Reworking a two-helix minibinder against an mRNA interferase

Target, an mRNA interferase (the sequence may be one domain of it): MPVKRGNLFWVNLNPTRGSEQAGRRPVLVIQNDIGNEIASTVIIAPLTTKSFSKEYPTNVNLPKSVSSLKSDSTILLSQIRTIDKRRLEKKIGHLPQVYLEKVNEAIKISLALS
Starting binder, a 70-residue minibinder: PDYSKFLRLIKAIIVRVKVELREKGRAVREARRSGASDAELKRVTWEYRQVALLLKIAYRYKEFLRRENQ

Computed backbone of the complex, before any changes:
């Protein structure tokens, strides 16, 4: 099952307790494709449908017309995680270039990179 | 960890990525020759740069694995 940077997947992020999301949520693969091929883990950023009153520089808005999800969402580059690749479930799609460029900028801000 | 297995894998990946880089390079040259739109030229150039970056990353992994396989 190929996993590529820019892919969107459903993942079962099982919260211990009190999570608003129980079970599945979409994530964006941000790990480079060498790592995606050779490692057993993958680096991801989660998506949320939660509304934000401010335009945080670590957030990337993702219209449903682009994601093919039921709702508009936001990619949270402040919540980068590593997960086991086996937790990746259904592939949703792949982000277009313009959104990957926005994600790259949000990552640089989140991790203090230039 | 089996570094020799990973070294063989990274070498195979480099071969595939080099092929893709040649293909993306041809796409950029064709877009320039045919007078493609600014949007199309930007798209193919970005795609080429992504594959070039991936090749650079792959060589970093290869060098690491070569050292560890000593």
């Amino acid at each position: 099952m190929p996993v590529k940077r820019g892919n969107l997947f459903w993942v079962n992020l099982n919260p211990t307790r009190g999570s608003e999301q129980a079970g599945r949520r979409p994530v964006l693969v941000i790990q480079n494709d060498i790592g995606n091929e050779i490692a057993s883990t993958v680096i991801i950023a989660p998506l949320t449908t939660k509304s934000f009153s401010k335009e945080y520089p670590t957030n990337v808005n993702l219209p449903k017309s682009v994601s093919s999800l039921k709702s508009d969402s936001t990619i949270l580059l402040s919540q980068i995680r590593t997960i086991d690749k086996r937790r990746l479930e259904k592939k949703i799609g792949h982000l277009p270039q313009v959104y990957l460029e926005k994600v790259n900028e949000a990552i640089k801000i989140s991790l203090a990179l230039s | 960890p089996d570094y020799s297995k990973f070294l063989r894998l990274i070498k195979a990946i480099i071969v595939r990525v080099k092929v893709e880089l040649r293909e993306k390079g041809r796409a950029v040259r064709e877009a320039r020759r045919s007078g493609a739109s600014d949007a199309e030229l930007k798209r193919v150039t970005w795609e080429y740069r992504q594959v070039a970056l991936l090749l650079k990353i792959a060589y970093r992994y290869k060098e690491f694995l070569r050292r560890e396989n000593q």

Enzymes of this family cut messenger RNA. The site on the target combines a helical stretch with Asp33, Ile34, Glu37 and Ile38, a second helical patch with Gln97, Leu100 and Glu101, and loop residues Lys4, Arg5 and Asn32. It is therefore a pair of greasy isoleucines set among polar and charged neighbors.

The binder meets it with two helices. From helix 1, Leu9 packs against target Ile38, Ile13 lies against Glu37, and Arg16 forms a salt bridge with Glu37. From helix 2, Trp46 covers Gln97, Leu100 and Glu101 and hydrogen-bonds to Glu101. Farther along, Leu54 contacts Asp33 and Ile34, Ile57 contacts Asn32 and Ile34, Ala58 sits on Ile34, and Tyr61 spans Ile34 and Ile38. Structures and outcomes alike are computed, from a model's view of the interface, and no experiment has confirmed them. Each variant is compared with the working design, the best found up to that point.

Our calculations indicate that Phe6Tyr + Leu54Ile strongly disfavors complex formation with the target, so the starting design stays in place. Phe6, on helix 1, only grazes target Ile38, while Leu54 packs against Asp33 and Ile34. The variant gives no trustworthy interface to compare. Tyr6 would bring a polar hydroxyl near a greasy isoleucine, which may contribute, but that hardly accounts for so large a drop.

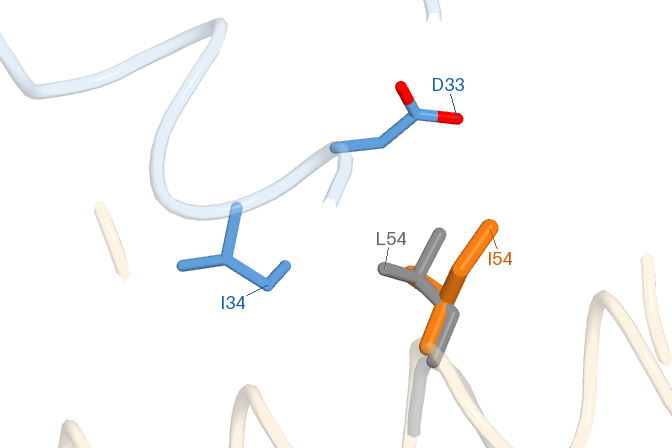
Close-up of Leu54Ile laid onto the earlier design's pose, with the old side chain gray, the new one orange, and target residues Asp33 and Ile34 blue. Each close-up shows one of several predicted models, with close polar atoms joined by dashes; the text goes by what most predictions agree on, which may be fewer bonds.

Scoring Leu9Tyr + Ile13Tyr + Lys42His suggests poorer binding to the target, and the mutations are dropped. Tyr9 keeps Ile38 and adds Glu37, Tyr13 moves from Glu37 to Ile34, and His42, on helix 2, gains a hydrogen bond to Glu101. Against that, Arg16 loses its salt bridge with Glu37, Trp46 its hydrogen bond to Glu101, and Leu54 its contact with Asp33. The likely reading is that the bulkier tyrosines cost more in established polar contacts than they add.

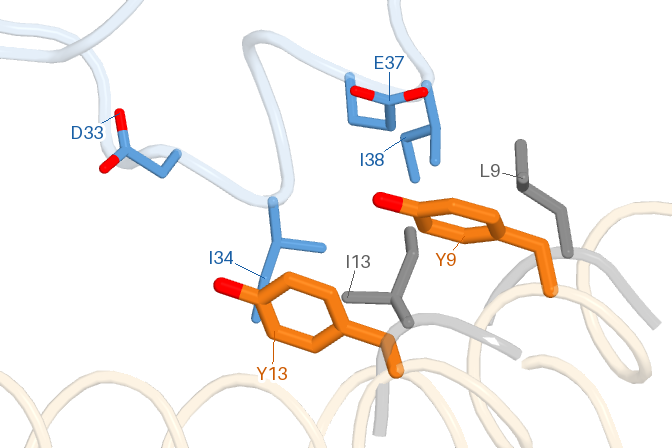
Close-up of Leu9Tyr and Ile13Tyr, with target residues Asp33, Ile34, Glu37 and Ile38 drawn.

What Leu9Trp + Lys42Tyr + Trp46Leu is predicted to do to binding is weaken it, and the working design is unchanged. Trp9 reaches both Glu37 and Ile38, and Gln50 picks up a hydrogen bond to target Gln97. But Leu46 touches only Gln97, where Trp46 also covers Leu100 and Glu101 and hydrogen-bonds to the latter. Leucine is smaller and has no polar group to offer, which probably explains part of the loss.

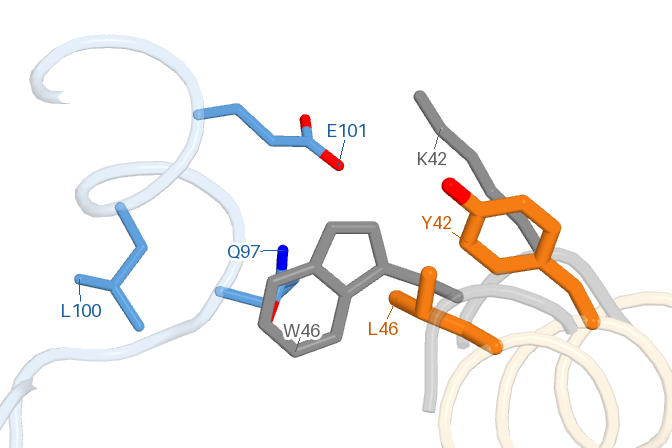
Close-up of Lys42Tyr and Trp46Leu, with target residues Gln97, Leu100 and Glu101 drawn.

In this binder, Leu9Gln + Ala58Phe is predicted to reduce binding severely, so neither mutation is kept. Leu9 rests on Ile38 and Ala58 on Ile34, both greasy target side chains. No reliable pose emerges for the variant. Gln9 swaps a greasy group for a polar one and Phe58 puts a large ring where a very small side chain sat; either could be the cause, and the pair cannot be separated.

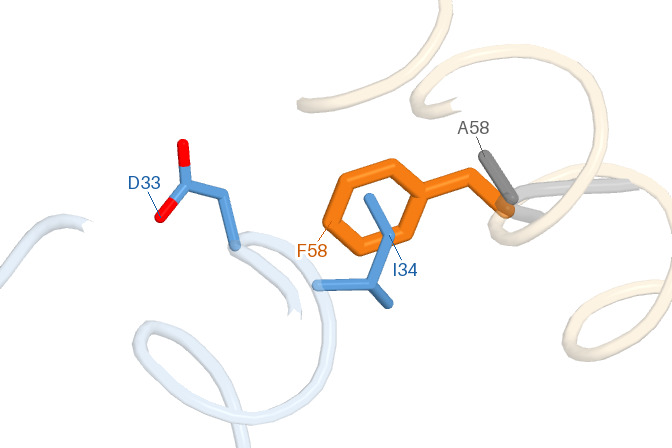
Close-up of Ala58Phe laid onto the earlier design's pose, with target residues Asp33 and Ile34 drawn.

Our calculations indicate that Ile10Thr + Trp46His + Leu54Val strongly disfavors complex formation with the target, and the starting design still stands. Ile10 lies at the edge of Ile34, Trp46 covers the Gln97, Leu100 and Glu101 patch, and Leu54 meets Asp33 and Ile34. The new contacts cannot be read with confidence. All the replacements are smaller than the residues they replace, so lost contact area is a fair guess, though no one mutation can be blamed.

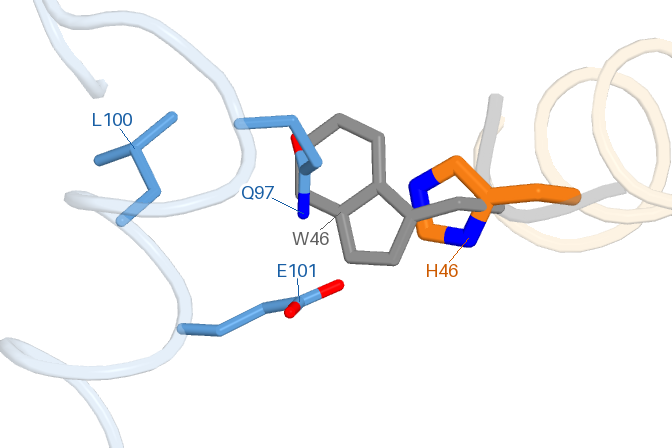
Close-up of Trp46His, with target residues Gln97, Leu100 and Glu101 drawn.

Scoring Val17Tyr + Lys42Tyr + Leu54Trp suggests better binding to the target, and this variant becomes the working design. Val17, on helix 1, had no steady contact; Tyr17 packs on Ile34 and hydrogen-bonds to Glu37. Trp54 gives up Ile34 but takes in Arg5, Asn32 and Asp33, with a hydrogen bond to Asp33. Tyr42 merely skims Gln97 and Glu101. Large aromatic residues that also carry a polar group seem to suit this mixed surface, though the shares of the gain are not separable.

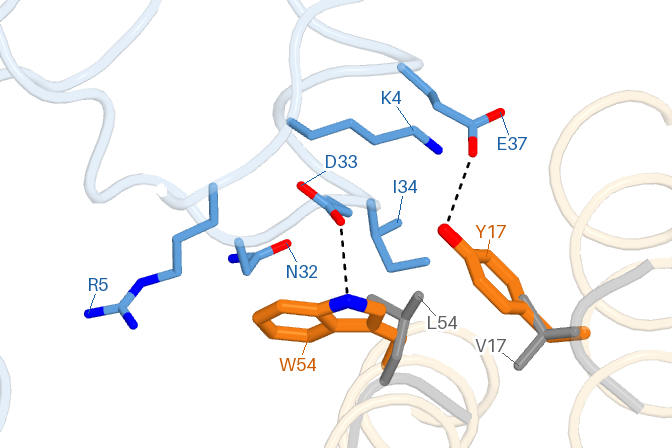
Close-up of Val17Tyr and Leu54Trp, with target residues Lys4, Arg5, Asn32, Asp33, Ile34 and Glu37 drawn.

What Tyr17Asn + Tyr42Arg + Arg43His is predicted to do to binding is weaken it drastically, so the working design keeps its tyrosines and Arg43. In that design Arg43, on helix 2, packs on Gln97 and hydrogen-bonds to it through its backbone. The variant yields no dependable interface. Asn17 is small and polar, a poor substitute for an aromatic ring on Ile34, and that may be part of the trouble.

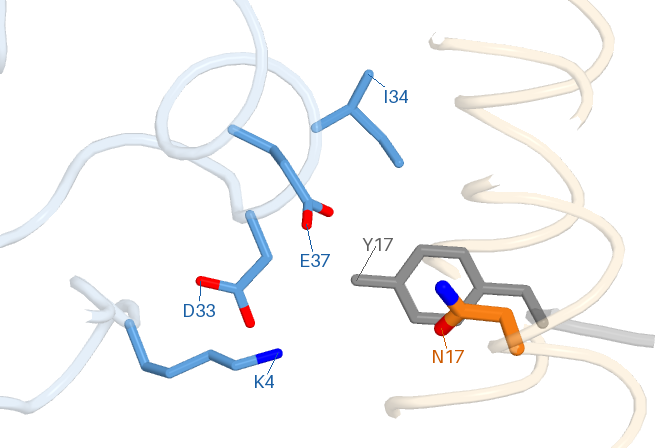
Close-up of Tyr17Asn, with target residues Lys4, Asp33, Ile34 and Glu37 drawn.

In this binder, Tyr17Leu + Ala58Asp is predicted to reduce binding by a wide margin, and it is set aside. Tyr17 and Ala58 approach Ile34 from different helices, and Tyr17 also holds Glu37 by a hydrogen bond. The model is not sure how the variant sits. Asp58 would place a negative charge against greasy Ile34, a plausible reason for the fall, though Leu17 also forfeits the hydroxyl.

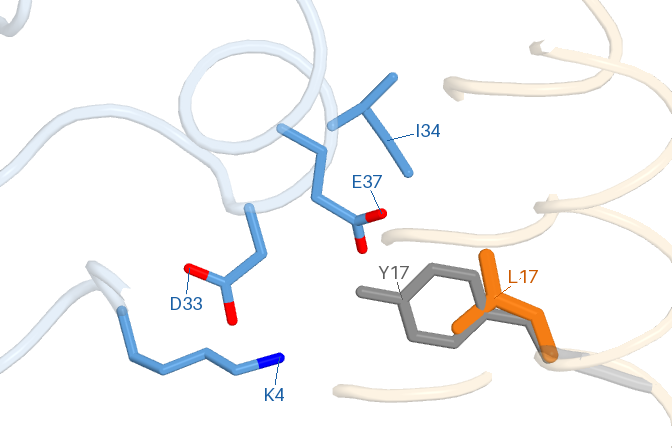
Close-up of Tyr17Leu laid onto the earlier design's pose, with target residues Lys4, Asp33, Ile34 and Glu37 drawn.

Our calculations indicate that Tyr17His + Tyr42Val strongly disfavors complex formation with the target, leaving the working design as it was. Here the contacts can be followed: His17 only brushes Ile34 and no longer hydrogen-bonds to Glu37, Val42 keeps a marginal touch on Gln97, and Trp46 loses its hydrogen bond to Glu101. Histidine's smaller, more polar ring probably covers Ile34 less well than tyrosine's.

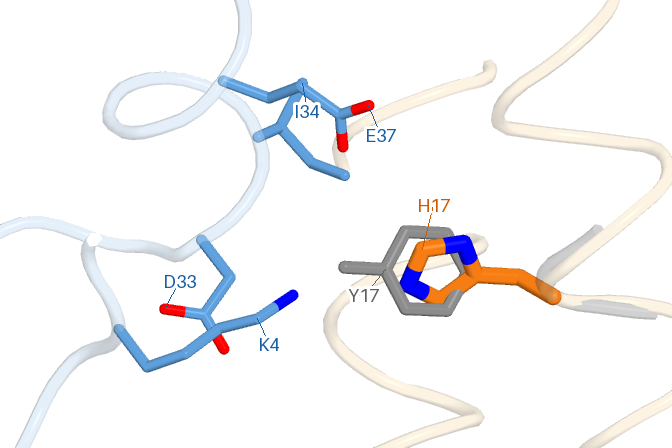
Close-up of Tyr17His, with target residues Lys4, Asp33, Ile34 and Glu37 drawn.

Scoring Tyr17Val + Tyr42Pro + Glu47Lys suggests much poorer binding to the target, and none of it is carried forward. Val17 restores the starting residue, giving up the contacts with Ile34 and Glu37. Glu47, on helix 2, lies at the margin of Gln97. The variant has no settled pose. Proline tends to disrupt helices, so Pro42 may disturb helix 2 itself, but the other changes could matter as well.

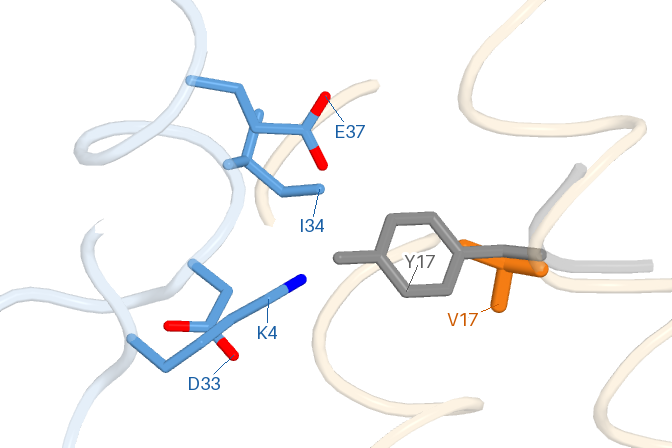
Close-up of Tyr17Val laid onto the earlier design's pose, with target residues Lys4, Asp33, Ile34 and Glu37 drawn.

What Arg16Ala + Arg43Tyr + Glu47Arg is predicted to do to binding is weaken it severely, and the working design holds. Arg16 pairs with target Glu37, while Arg43 and Glu47 both lie by Gln97. The replacement contacts are too uncertain to describe. Ala16 has no charge with which to answer Glu37, so the lost salt bridge is a reasonable suspect, not a proven one.

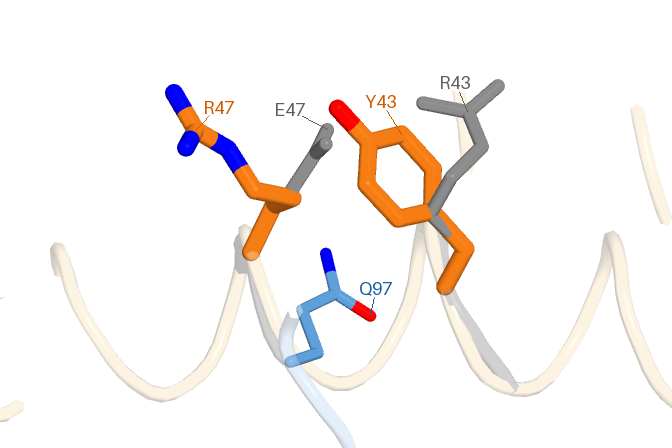
Close-up of Arg43Tyr and Glu47Arg laid onto the earlier design's pose, with target residue Gln97 drawn.

In this binder, Val51Thr + Leu65Phe is predicted to boost binding, and both mutations enter the working design. Residue 51, on helix 2, has no steady target contact before or after. Leu65, near the end of the same helix, had none either, but Phe65 packs on Ile38. Tyr42 also gains a hydrogen bond to Glu101. The larger aromatic surface against a greasy isoleucine likely helps, although Thr51 is not tested apart from it.

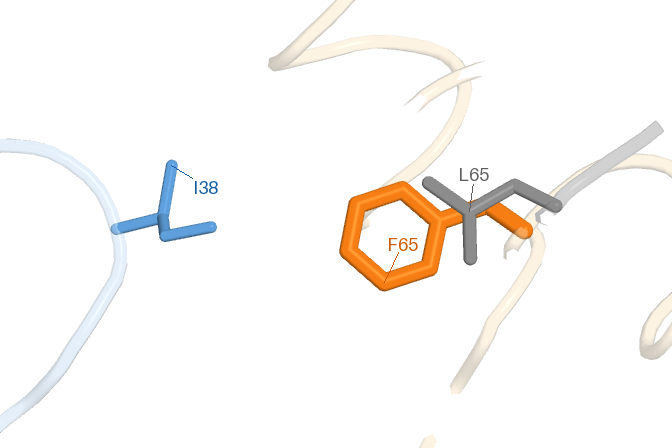
Close-up of Leu65Phe, with target residue Ile38 drawn.

Our calculations indicate that Leu9Met + Glu47Gln + Tyr61Met strongly disfavors complex formation with the target, so the working design is retained. Leu9 rests on Ile38, Glu47 borders Gln97, and Tyr61 bridges Ile34 and Ile38. No clear interface is predicted for the variant. Met61 lacks the aromatic ring that covers both isoleucines, which may account for some of the loss; the contacts cannot settle the rest.

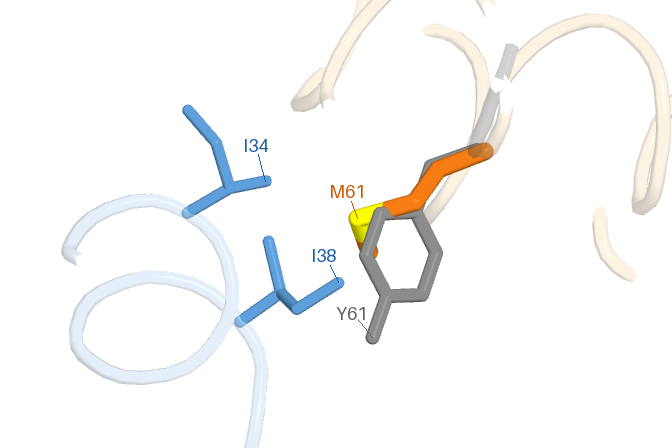
Close-up of Tyr61Met laid onto the earlier design's pose, with target residues Ile34 and Ile38 drawn.

Scoring Lys5Ala + Phe6Leu + Arg43His suggests better binding to the target, and the variant becomes the working design. Ala5 has no steady contact, as Lys5 had none, and Leu6 gives up Phe6's faint touch on Ile38. His43 packs on Gln97 and hydrogen-bonds to it, where Arg43 had come to only graze it, and Glu47 gains a hydrogen bond to Gln97 too. Better polar matching at Gln97 probably outweighs Arg16 now lying near the like charge of Lys4.

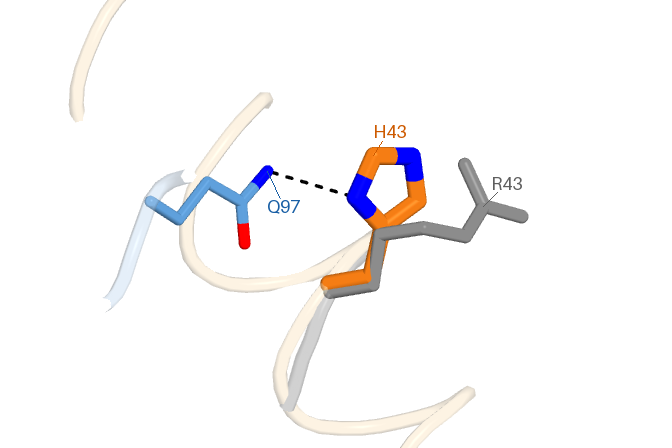
Close-up of Arg43His, with target residue Gln97 drawn.

What Ile10Val + Arg49Lys + Gln50Glu is predicted to do to binding is leave it about as it is, and the working design is not replaced. Val10 loses a slight touch on Ile34, and residues 49 and 50 on helix 2 have no steady contact either way. Trp46 loses its hydrogen bond to Glu101, yet the prediction scarcely moves. The changes are mild in size or lie off the interface, which fits a flat result.

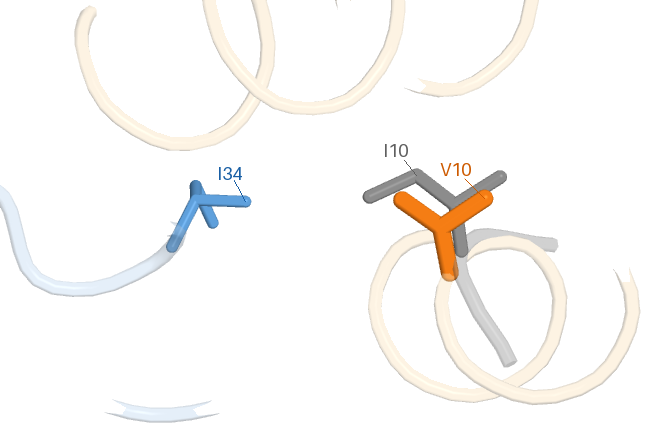
Close-up of Ile10Val, with target residue Ile34 drawn.

In this binder, Tyr48Phe + Arg66Lys is predicted not to alter binding appreciably, so the working design remains. Both residues are on helix 2 without steady target contact, before or after. The one recorded shift is that Arg16 no longer lies close to Lys4. With nothing altered at the interface directly, little change is what one would expect.

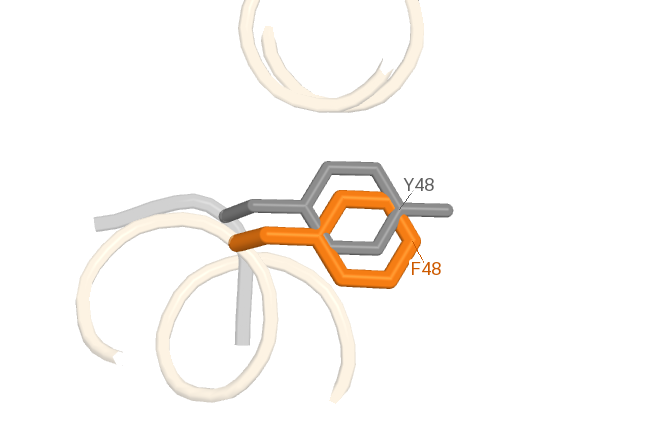
Close-up of Tyr48Phe, with no target residue close enough to be drawn.

The best design overall is therefore the one that took in Lys5Ala + Phe6Leu + Arg43His on top of the earlier gains, and it is predicted to bind far better than the start: PDYSALLRLIKAIIVRYKVELREKGRAVREARRSGASDAELYHVTWEYRQTALWLKIAYRYKEFFRRENQ

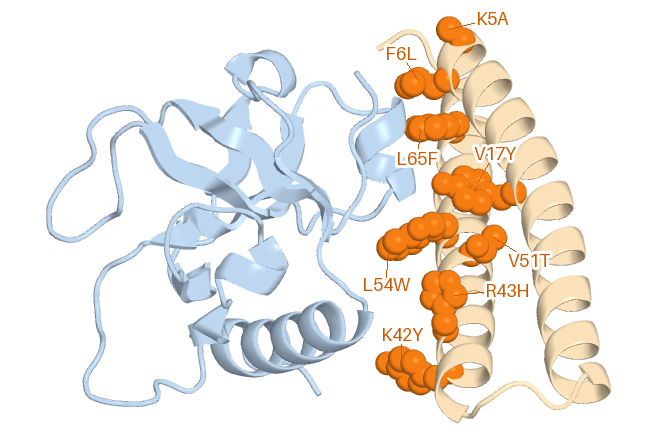
The whole final complex, target pale blue and binder pale orange, with the side chains that differ from the start shown as orange spheres.

What the predictions favor for this target is greasy and aromatic cover over Ile34 and Ile38, ringed by well-matched polar contacts. Toward Ile38, leucine at 9 outlasts tyrosine, tryptophan, glutamine and methionine, always in combinations, and phenylalanine at 65 adds cover. Toward Ile34, keep tyrosine at 17, which also hydrogen-bonds to Glu37; asparagine, leucine, histidine and valine all accompany large predicted losses. Tyr61 spans both isoleucines, and position 58 seems to want something small and uncharged, since phenylalanine and aspartate both appear in failing variants.

Around that core, tryptophan at 54 suits the Arg5, Asn32 and Asp33 edge, and tryptophan at 46 suits Leu100 and Glu101 better than leucine or histidine appears to. Arginine at 16 answers Glu37. At Gln97, histidine at 43 and glutamate at 47 both hydrogen-bond, but His43 also appears in a losing combination, so its value may depend on its neighbors. Avoid shrinking the aromatic residues, placing charge against Ile34, or putting proline in helix 2. Because most mutations were tried together, these are leanings to test one at a time, not settled rules.